User: The target is aryl-sulfate sulfotransferase from Tardiphaga.

Target sequence: MPNLRKPTKPRKQTFSRTDRTSTSVSLEDAFWEALTEIASEAGMSRLALIRRIDCDRVHFNLTSAIRVSVVEHFIAKYRSATGANGRTPS

Starting minibinder: SPPPNEFSAYDLQGYAEAHRRDPGRSAREVAREIARNGFPYIPGEEREEFIDDIARILERARNA

Backbone model:
């Protein structure tokens, strides 16, 4: 089982979309911390990362797109980090 | 010492590896376990979307 530190209630943050509308995102601290870590690894601000996800999203809901992007990042990072030679599917 | 962030390659890596090694488990079954065990706070409508999207990610990883 994952070792979750402590569940926290979602925190809402508001930010500007590409040009004119405000949008808000409610995420637990674990997701906010993950976004900060991902952005730091990519050499960009957390806001820039969120705007990129917003631009590329296929979901109607930005919050959902962020959650999926975080999970996808860490699954892909595992695949890179293991150095496994699992090129042959079985 | 405080534990690392739960997204810092914890059990998500374990679930993805286990899914790759076990062709008898569907990606959707694994995605449901991830959502149940790691992300209990995702609300009902968003939960189904999350599970579907994680299953797609797992299937892509298995087929690569």
């Amino acid at each position: 089982m994952p070792n979750l530190r402590k569940p926290t209630k979602p925190r809402k943050q508001t930010f500007s979309r590409t040009d004119r509308t405000s949008t808000s995102v409610s995420l637990e601290d674990a997701f906010w911390e993950a976004l900060t870590e991902i952005a730091s690894e990519a050499g960009m601000s957390r806001l820039a990362l969120i705007r990129r996800i917003d631009c590329d999203r296929v979901h109607f809901n930005l919050t959902s797109a962020i959650r999926v992007s975080v999970v996808e990042h860490f699954i892909a990072k595992y695949r890179s980090a293991t150095g496994a030679n699992g090129r042959t599917p079985s | 010492s405080p534990p690392p962030n739960e997204f810092s390659a914890y059990d998500l890596q374990g679930y993805a590896e286990a899914h790759r090694r076990d062709p008898g488990r569907s990606a959707r079954e694994v995605a449901r376990e991830i959502a149940r065990n790691g992300f209990p706070y995702i609300p009902g409508e968003e939960r189904e979307e999350f599970i579907d999207d994680i299953a797609r990610i797992l299937e892509r990883a298995r087929n690569a």

Every structure and binding effect discussed here is a computational prediction, not a measurement.

How does the binder with E6L and E46S compare with the starting design in affinity?

Advisor: Its predicted affinity matches closely, so the start remains the baseline. Binder loop residue 6 stops resting against target A30. In helix 3, the short S46 gives up a salt bridge with target R67 and a hydrogen bond to target N61. The contacts don't explain why these losses cost so little.

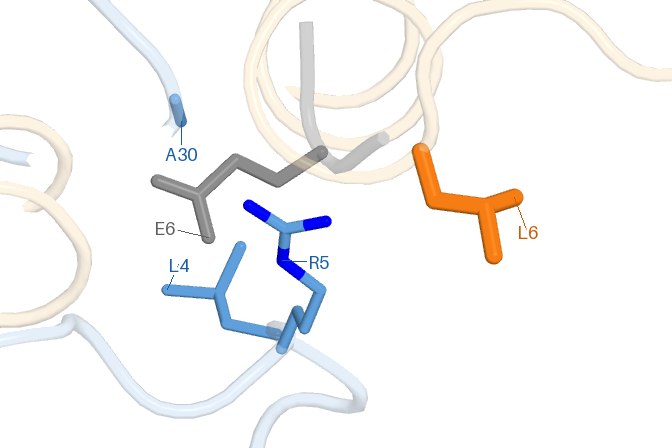
E6L near target L4, R5 and A30, with the old side chain gray, the new one orange and target residues blue. Here and below, any dashes link polar atoms that lie close in one sampled model; the description keeps to bonds found in a majority of the models.

User: Do A9Y and I57K strengthen, weaken or preserve binding?

Advisor: They weaken it, by this estimate, and are dropped. In the baseline, binder A9 grazes target F74, while binder I57 lies against target E72 and I75. The variant cannot be placed reliably, so crowding by tyrosine or the loss of isoleucine's nonpolar packing are only possible causes.

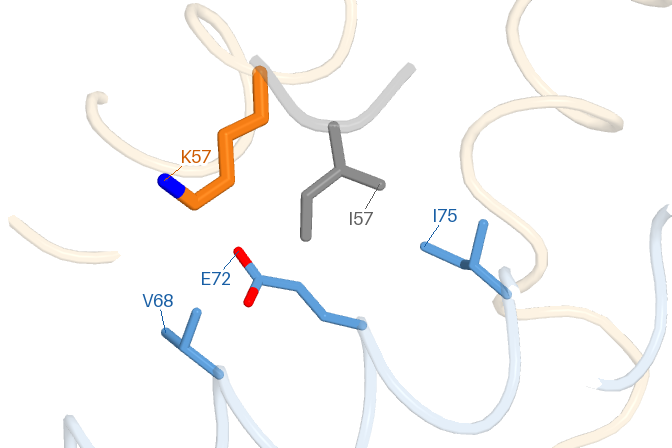
I57K with target V68, E72 and I75.

User: With Y10R and N37R, does the binder hold more tightly or more loosely?

Advisor: More tightly, in the prediction, making this the baseline. Binder N37 only brushes target L4, whereas R37 makes a backbone hydrogen bond with target R5. Position 10 has no lasting contact before or after. The binder also shifts, bringing its E6 against target N3 and its F7 backbone into hydrogen bonds with target N3 and L4. A better hold on the target's N-terminal loop may explain the gain, though neither swap is tested alone.

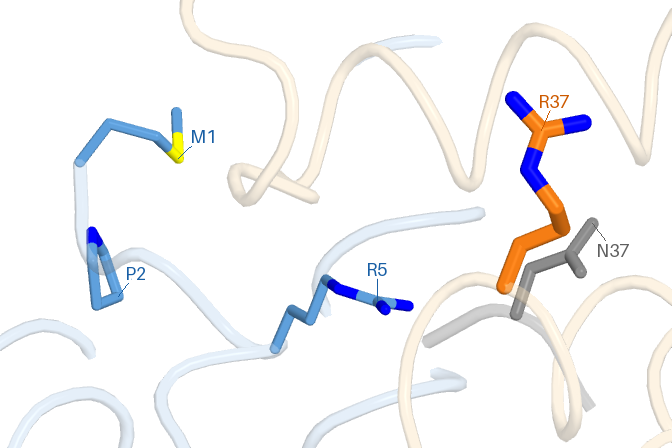
N37R with target M1, P2 and R5.

User: Label F7Y with R20K as gain, loss or neutral for binding.

Advisor: A large predicted loss, so the baseline stays. There, binder F7 lies against target R5 and bonds through its backbone to target N3 and L4, while binder R20 sits by the like-charged target R79. The variant has no dependable structure. Lysine keeps the charge, so tyrosine's added hydroxyl is a suspect, but an unproven one.

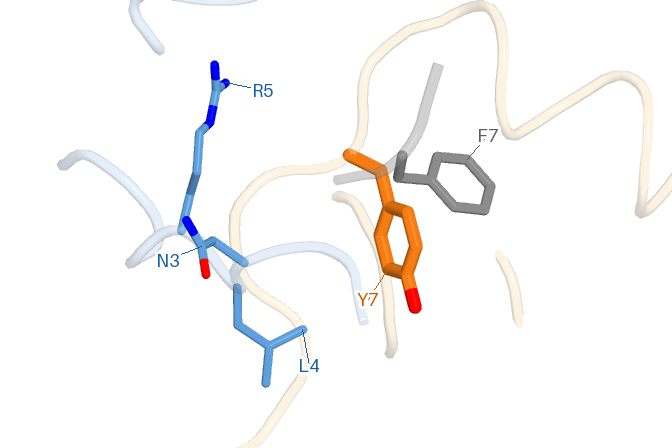
F7Y with target N3, L4 and R5.

User: Is L12T with E46S an improvement or a regression?

Advisor: A regression in predicted binding, and it is not kept. Binder L12, in helix 1, spans target L4 and V71, but the smaller threonine reaches only V71. S46 again loses the salt bridge to target R67. The binder moves, gaining a salt bridge from its R10 to target E37 but losing contacts with target N3. Since E46S was tolerated earlier, lost leucine packing seems the likelier cause, although that step had a different baseline.

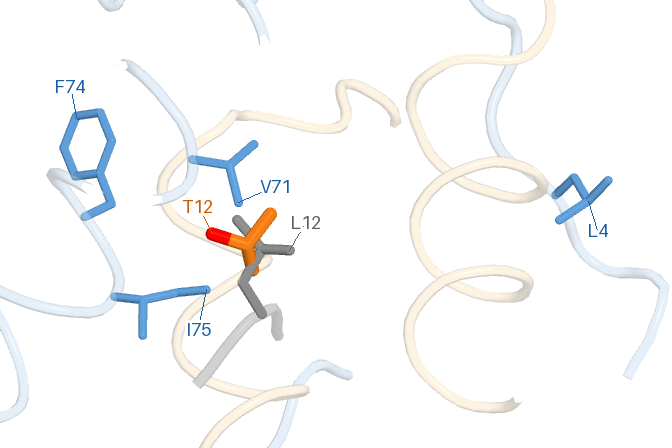
L12T with target L4, V71, F74 and I75.

User: In the model, do F7Y and Y41K tighten or loosen the complex?

Advisor: They loosen the modelled complex greatly, and both are discarded. Binder Y41 hydrogen-bonds to the backbone of target L4 and nestles among target L4, R5, E28 and F31. A flexible lysine probably cannot replace that ring, but no reliable arrangement emerges, and F7Y could also be responsible.

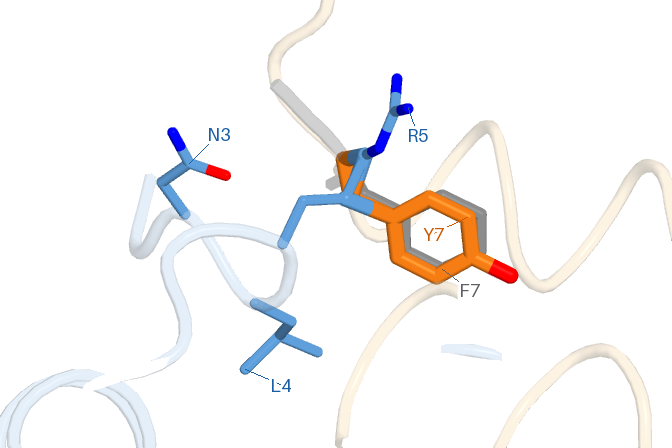
F7Y beside target N3, L4 and R5.

User: How does F39Y with D53Y compare with the baseline in affinity?

Advisor: It is predicted to fall far short, so the baseline holds. Binder F39 sits against the nonpolar target residues L4, F31 and V71, and binder D53 against target V68. A hydroxyl may be unwelcome in that greasy patch, or a ring too bulky at 53. The variant's placement is too uncertain to tell.

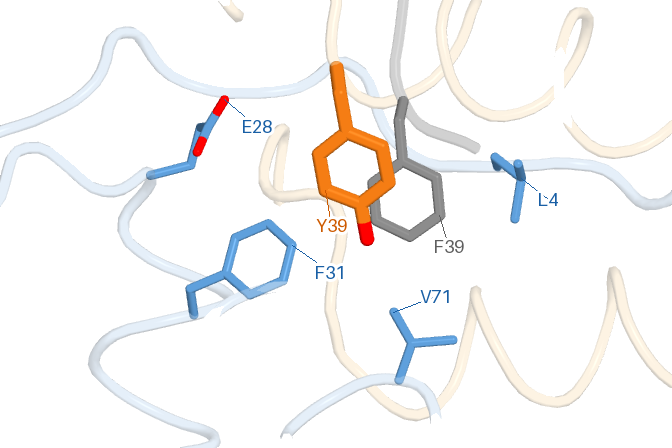
F39Y with target L4, E28, F31 and V71.

User: What is your estimate for F7I with E49D: stronger, weaker or preserved binding?

Advisor: Weaker, by this estimate, and neither swap stays. Binder I7 loses the contacts F7 makes with target N3, L4 and R5, and the shorter D49 loses a faint touch on target S64. The binder shifts, and its R37 no longer bonds to target R5. Isoleucine, branched close to the backbone, may suit this loop pairing poorly.

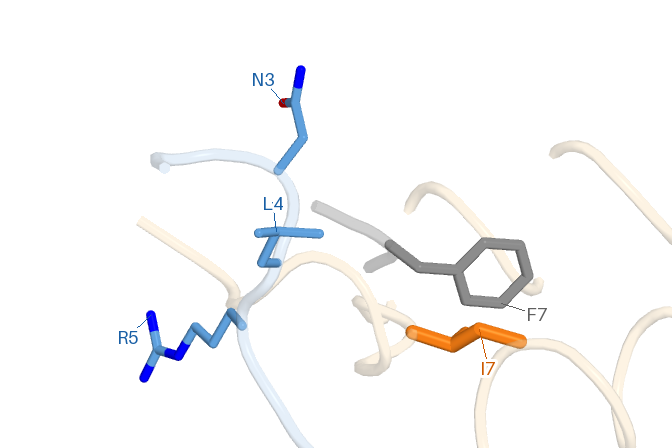
F7I with target N3, L4 and R5.

User: Does the variant with R20Y and I57R bind more tightly or more loosely?

Advisor: Far more loosely, as computed, so it is set aside. R20Y removes a like charge near target R79, while I57R puts a charge where isoleucine meets target E72 and I75. There is no trustworthy structure, but both steps with a positive residue at 57 fare worse, hinting that nonpolar packing matters more there than pairing with target E72.

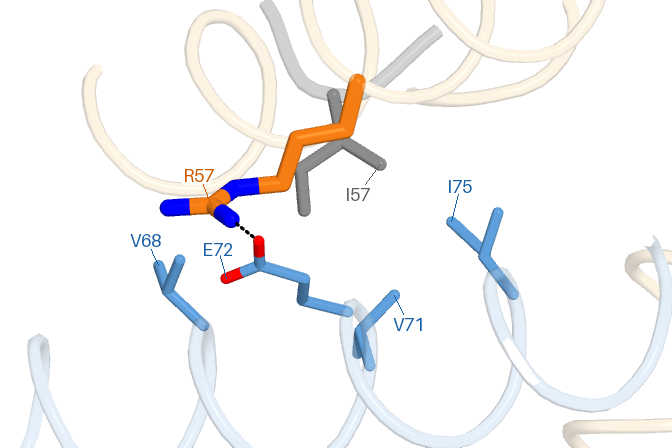
I57R with target V68, V71, E72 and I75.

User: Is I42M with I54T a gain, a loss or neutral?

Advisor: A large gain in predicted binding, and it becomes the baseline. Binder M42 lies against target R67, as isoleucine did, while the smaller, more polar T54 now only skims target V71. The binder settles differently: its F7 gives up hydrogen bonds to target N3 and L4, and its N5 and F7 both pair backbone to backbone with target K6. Binder E6 ends up near the like-charged target D29.

The swapped residues' own contacts don't explain the gain. A flexible methionine and less bulk at 54 may together permit the new fit, but neither can be credited alone.

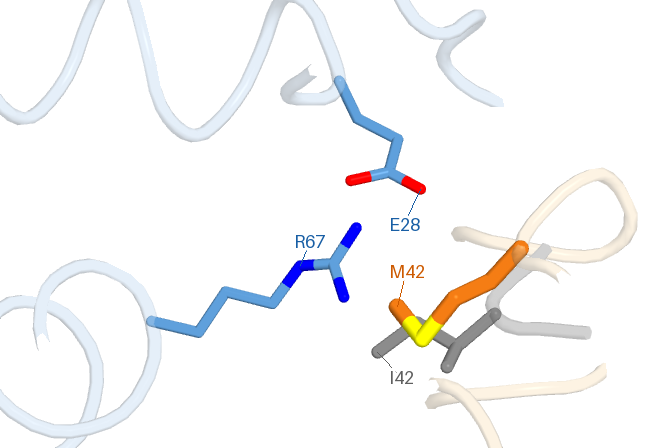
I42M with target E28 and R67.

User: Are Y15F and R37K an improvement or a regression?

Advisor: Neither; predicted binding is on par, and the baseline is unchanged. Binder position 15 has no stable target contact with or without its hydroxyl. Binder R37 now only grazes target N3 and P7, and lysine keeps the charge and the light touch on P7. Both swaps are conservative and appear peripheral.

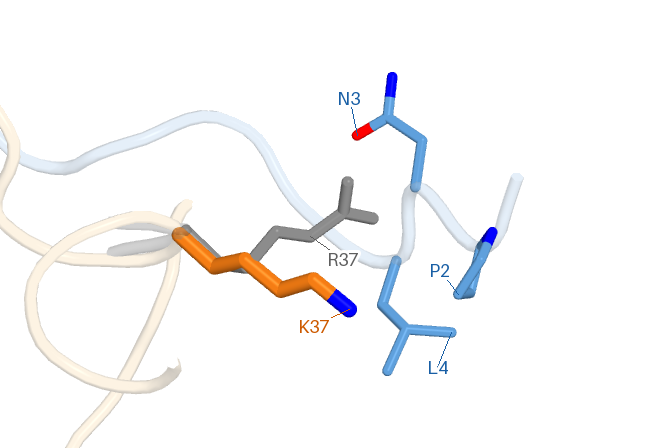
R37K with target P2, N3 and L4.

User: Do Y41F and E46D tighten or loosen the modelled complex?

Advisor: They loosen it in the model and are not carried forward. The binder's ring at 41 moves from target K9 and P10 to target P7, T8 and K9, while D46 keeps the salt bridge with target R67. Binder F50 gains contact with target V71, but both backbone bonds to target K6 disappear. The missing hydroxyl or the shorter acid may pull the binder out of register.

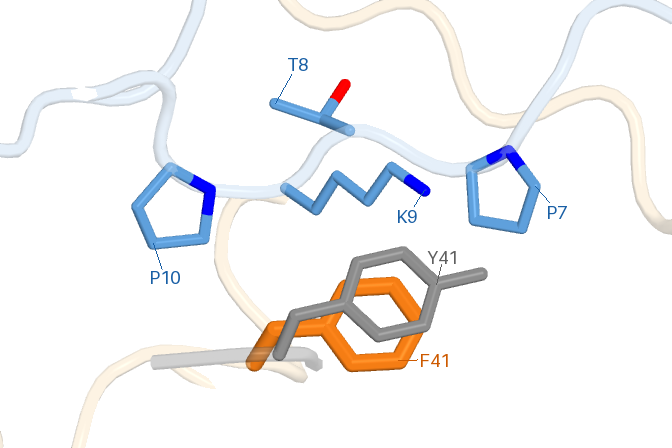
Y41F with target P7, T8, K9 and P10.

User: How does E6P with D11G compare with the baseline?

Advisor: Its expected affinity falls far short, so the baseline stands. Binder D11 rests against target R5 and forms a salt bridge with it, whereas glycine merely brushes target L4. P6 removes the like charge near target D29 but hardly reaches target R5, and the shifted binder loses both backbone bonds to target K6. Glycine may also destabilize helix 1, and proline may constrain the loop.

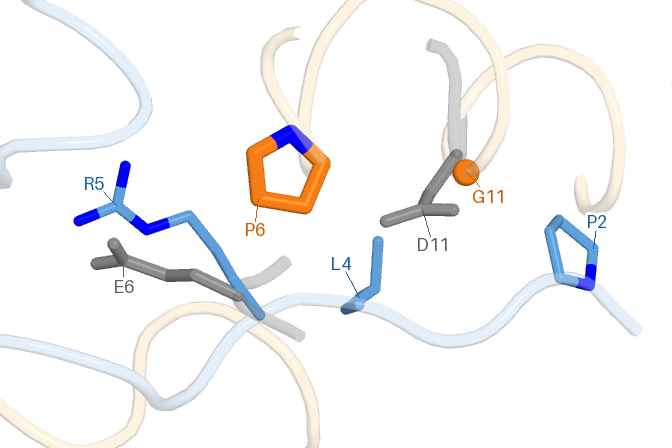
E6P and D11G with target P2, L4 and R5, the old binder laid onto the new pose.

User: Do E6V and D11H strengthen, weaken or preserve binding?

Advisor: They weaken it, by this estimate, and are dropped. Binder H11 leans on target L4 instead of pairing with target R5, and V6 scarcely touches target L4. The binder's P3 and P4 make new backbone bonds with target R5, but those to target K6 are lost. Both replacements of D11 suggest its charge is useful, though each comes with a swap at 6.

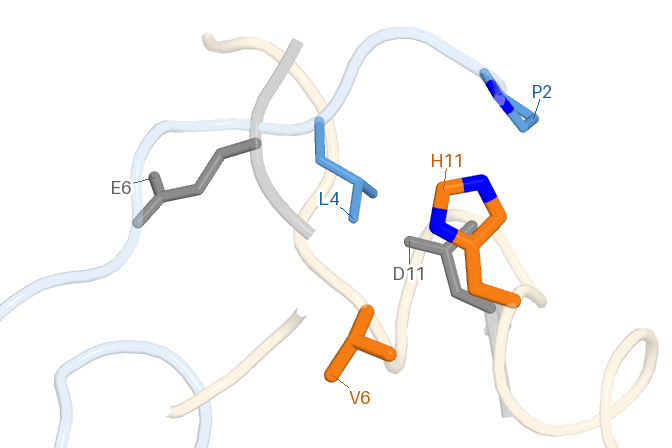
E6V and D11H with target P2 and L4, the old binder laid onto the new pose.

User: Is binding tighter or looser with P4H and F39V?

Advisor: Looser, in the prediction, so neither is kept. H4 loses the backbone hydrogen bond that binder P4 makes with target R5. Binder F39 covers target T8, E28, A30 and F31, whereas valine meets target E28, F31 and R67. Despite new packing elsewhere, the backbone bonds to target K6 go. The broad ring may help hold the target's loop in place.

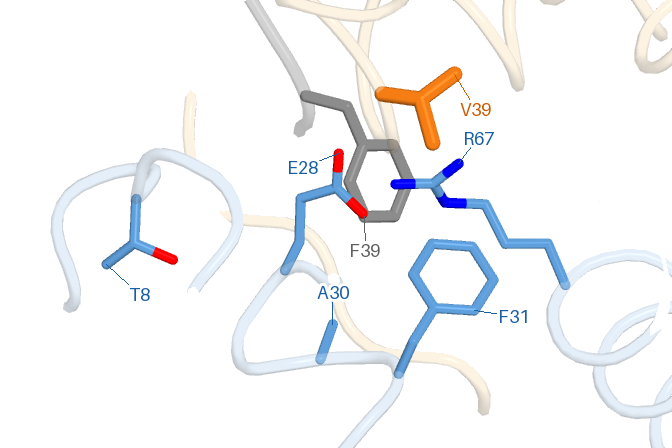
F39V with target T8, E28, A30, F31 and R67.

User: Label E6R with R10N as gain, loss or neutral.

Advisor: A predicted loss, leaving the baseline as it is. Binder R6 removes the like-charge pairing with target D29 and lies against target R5. However, the short, neutral N10 loses arginine's salt bridge with target E37 and its contact with target F74. Binder F7 and Q13 also lose hydrogen bonds to the target's backbone. These losses plausibly outweigh any relief at 6.

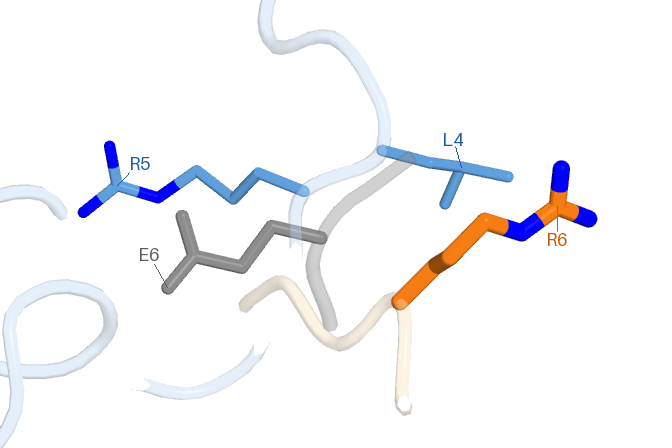
E6R with target L4 and R5, the old binder laid onto the new pose.

User: Which design is best overall?

Advisor: The one carrying Y10R, N37R, I42M and I54T, which is predicted to bind far better than the start, with a confidently modelled interface.

Its sequence: SPPPNEFSARDLQGYAEAHRRDPGRSAREVAREIARRGFPYMPGEEREEFIDDTARILERARNA

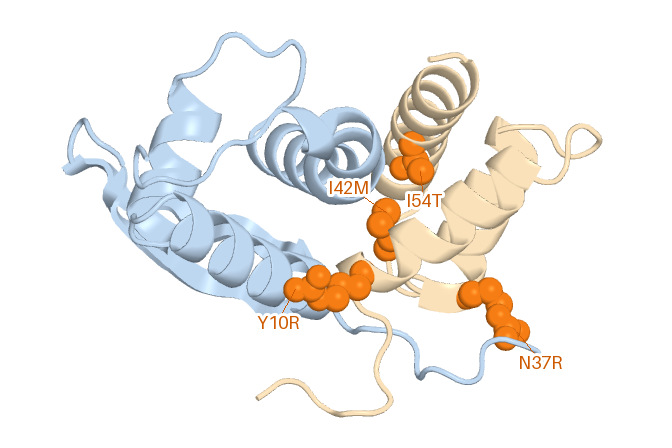
The whole final complex, with the target pale blue, the binder pale orange and side chains that differ from the start as orange spheres.

User: What does this target want from a binder?

Advisor: The predictions favor backbone pairing with the target's N-terminal loop: binder N5 and F7 with target K6, and binder G38 with target T8. They favor aromatic binder residues at F7, F39 and Y41, nonpolar L12 and I57 against target V71 and I75, and M42 together with T54. Around that packing, charges are complementary, with binder R10, D11, E46 and R60 meeting target E37, R5, R67 and E72, respectively.

They disfavor positive charge at binder position 57, replacing the rings at 7, 39 or 41, shrinking L12, removing the charges at 10 or 11, and disturbing the pairing with target K6. Because every step combines two swaps, these single-position preferences remain inferences.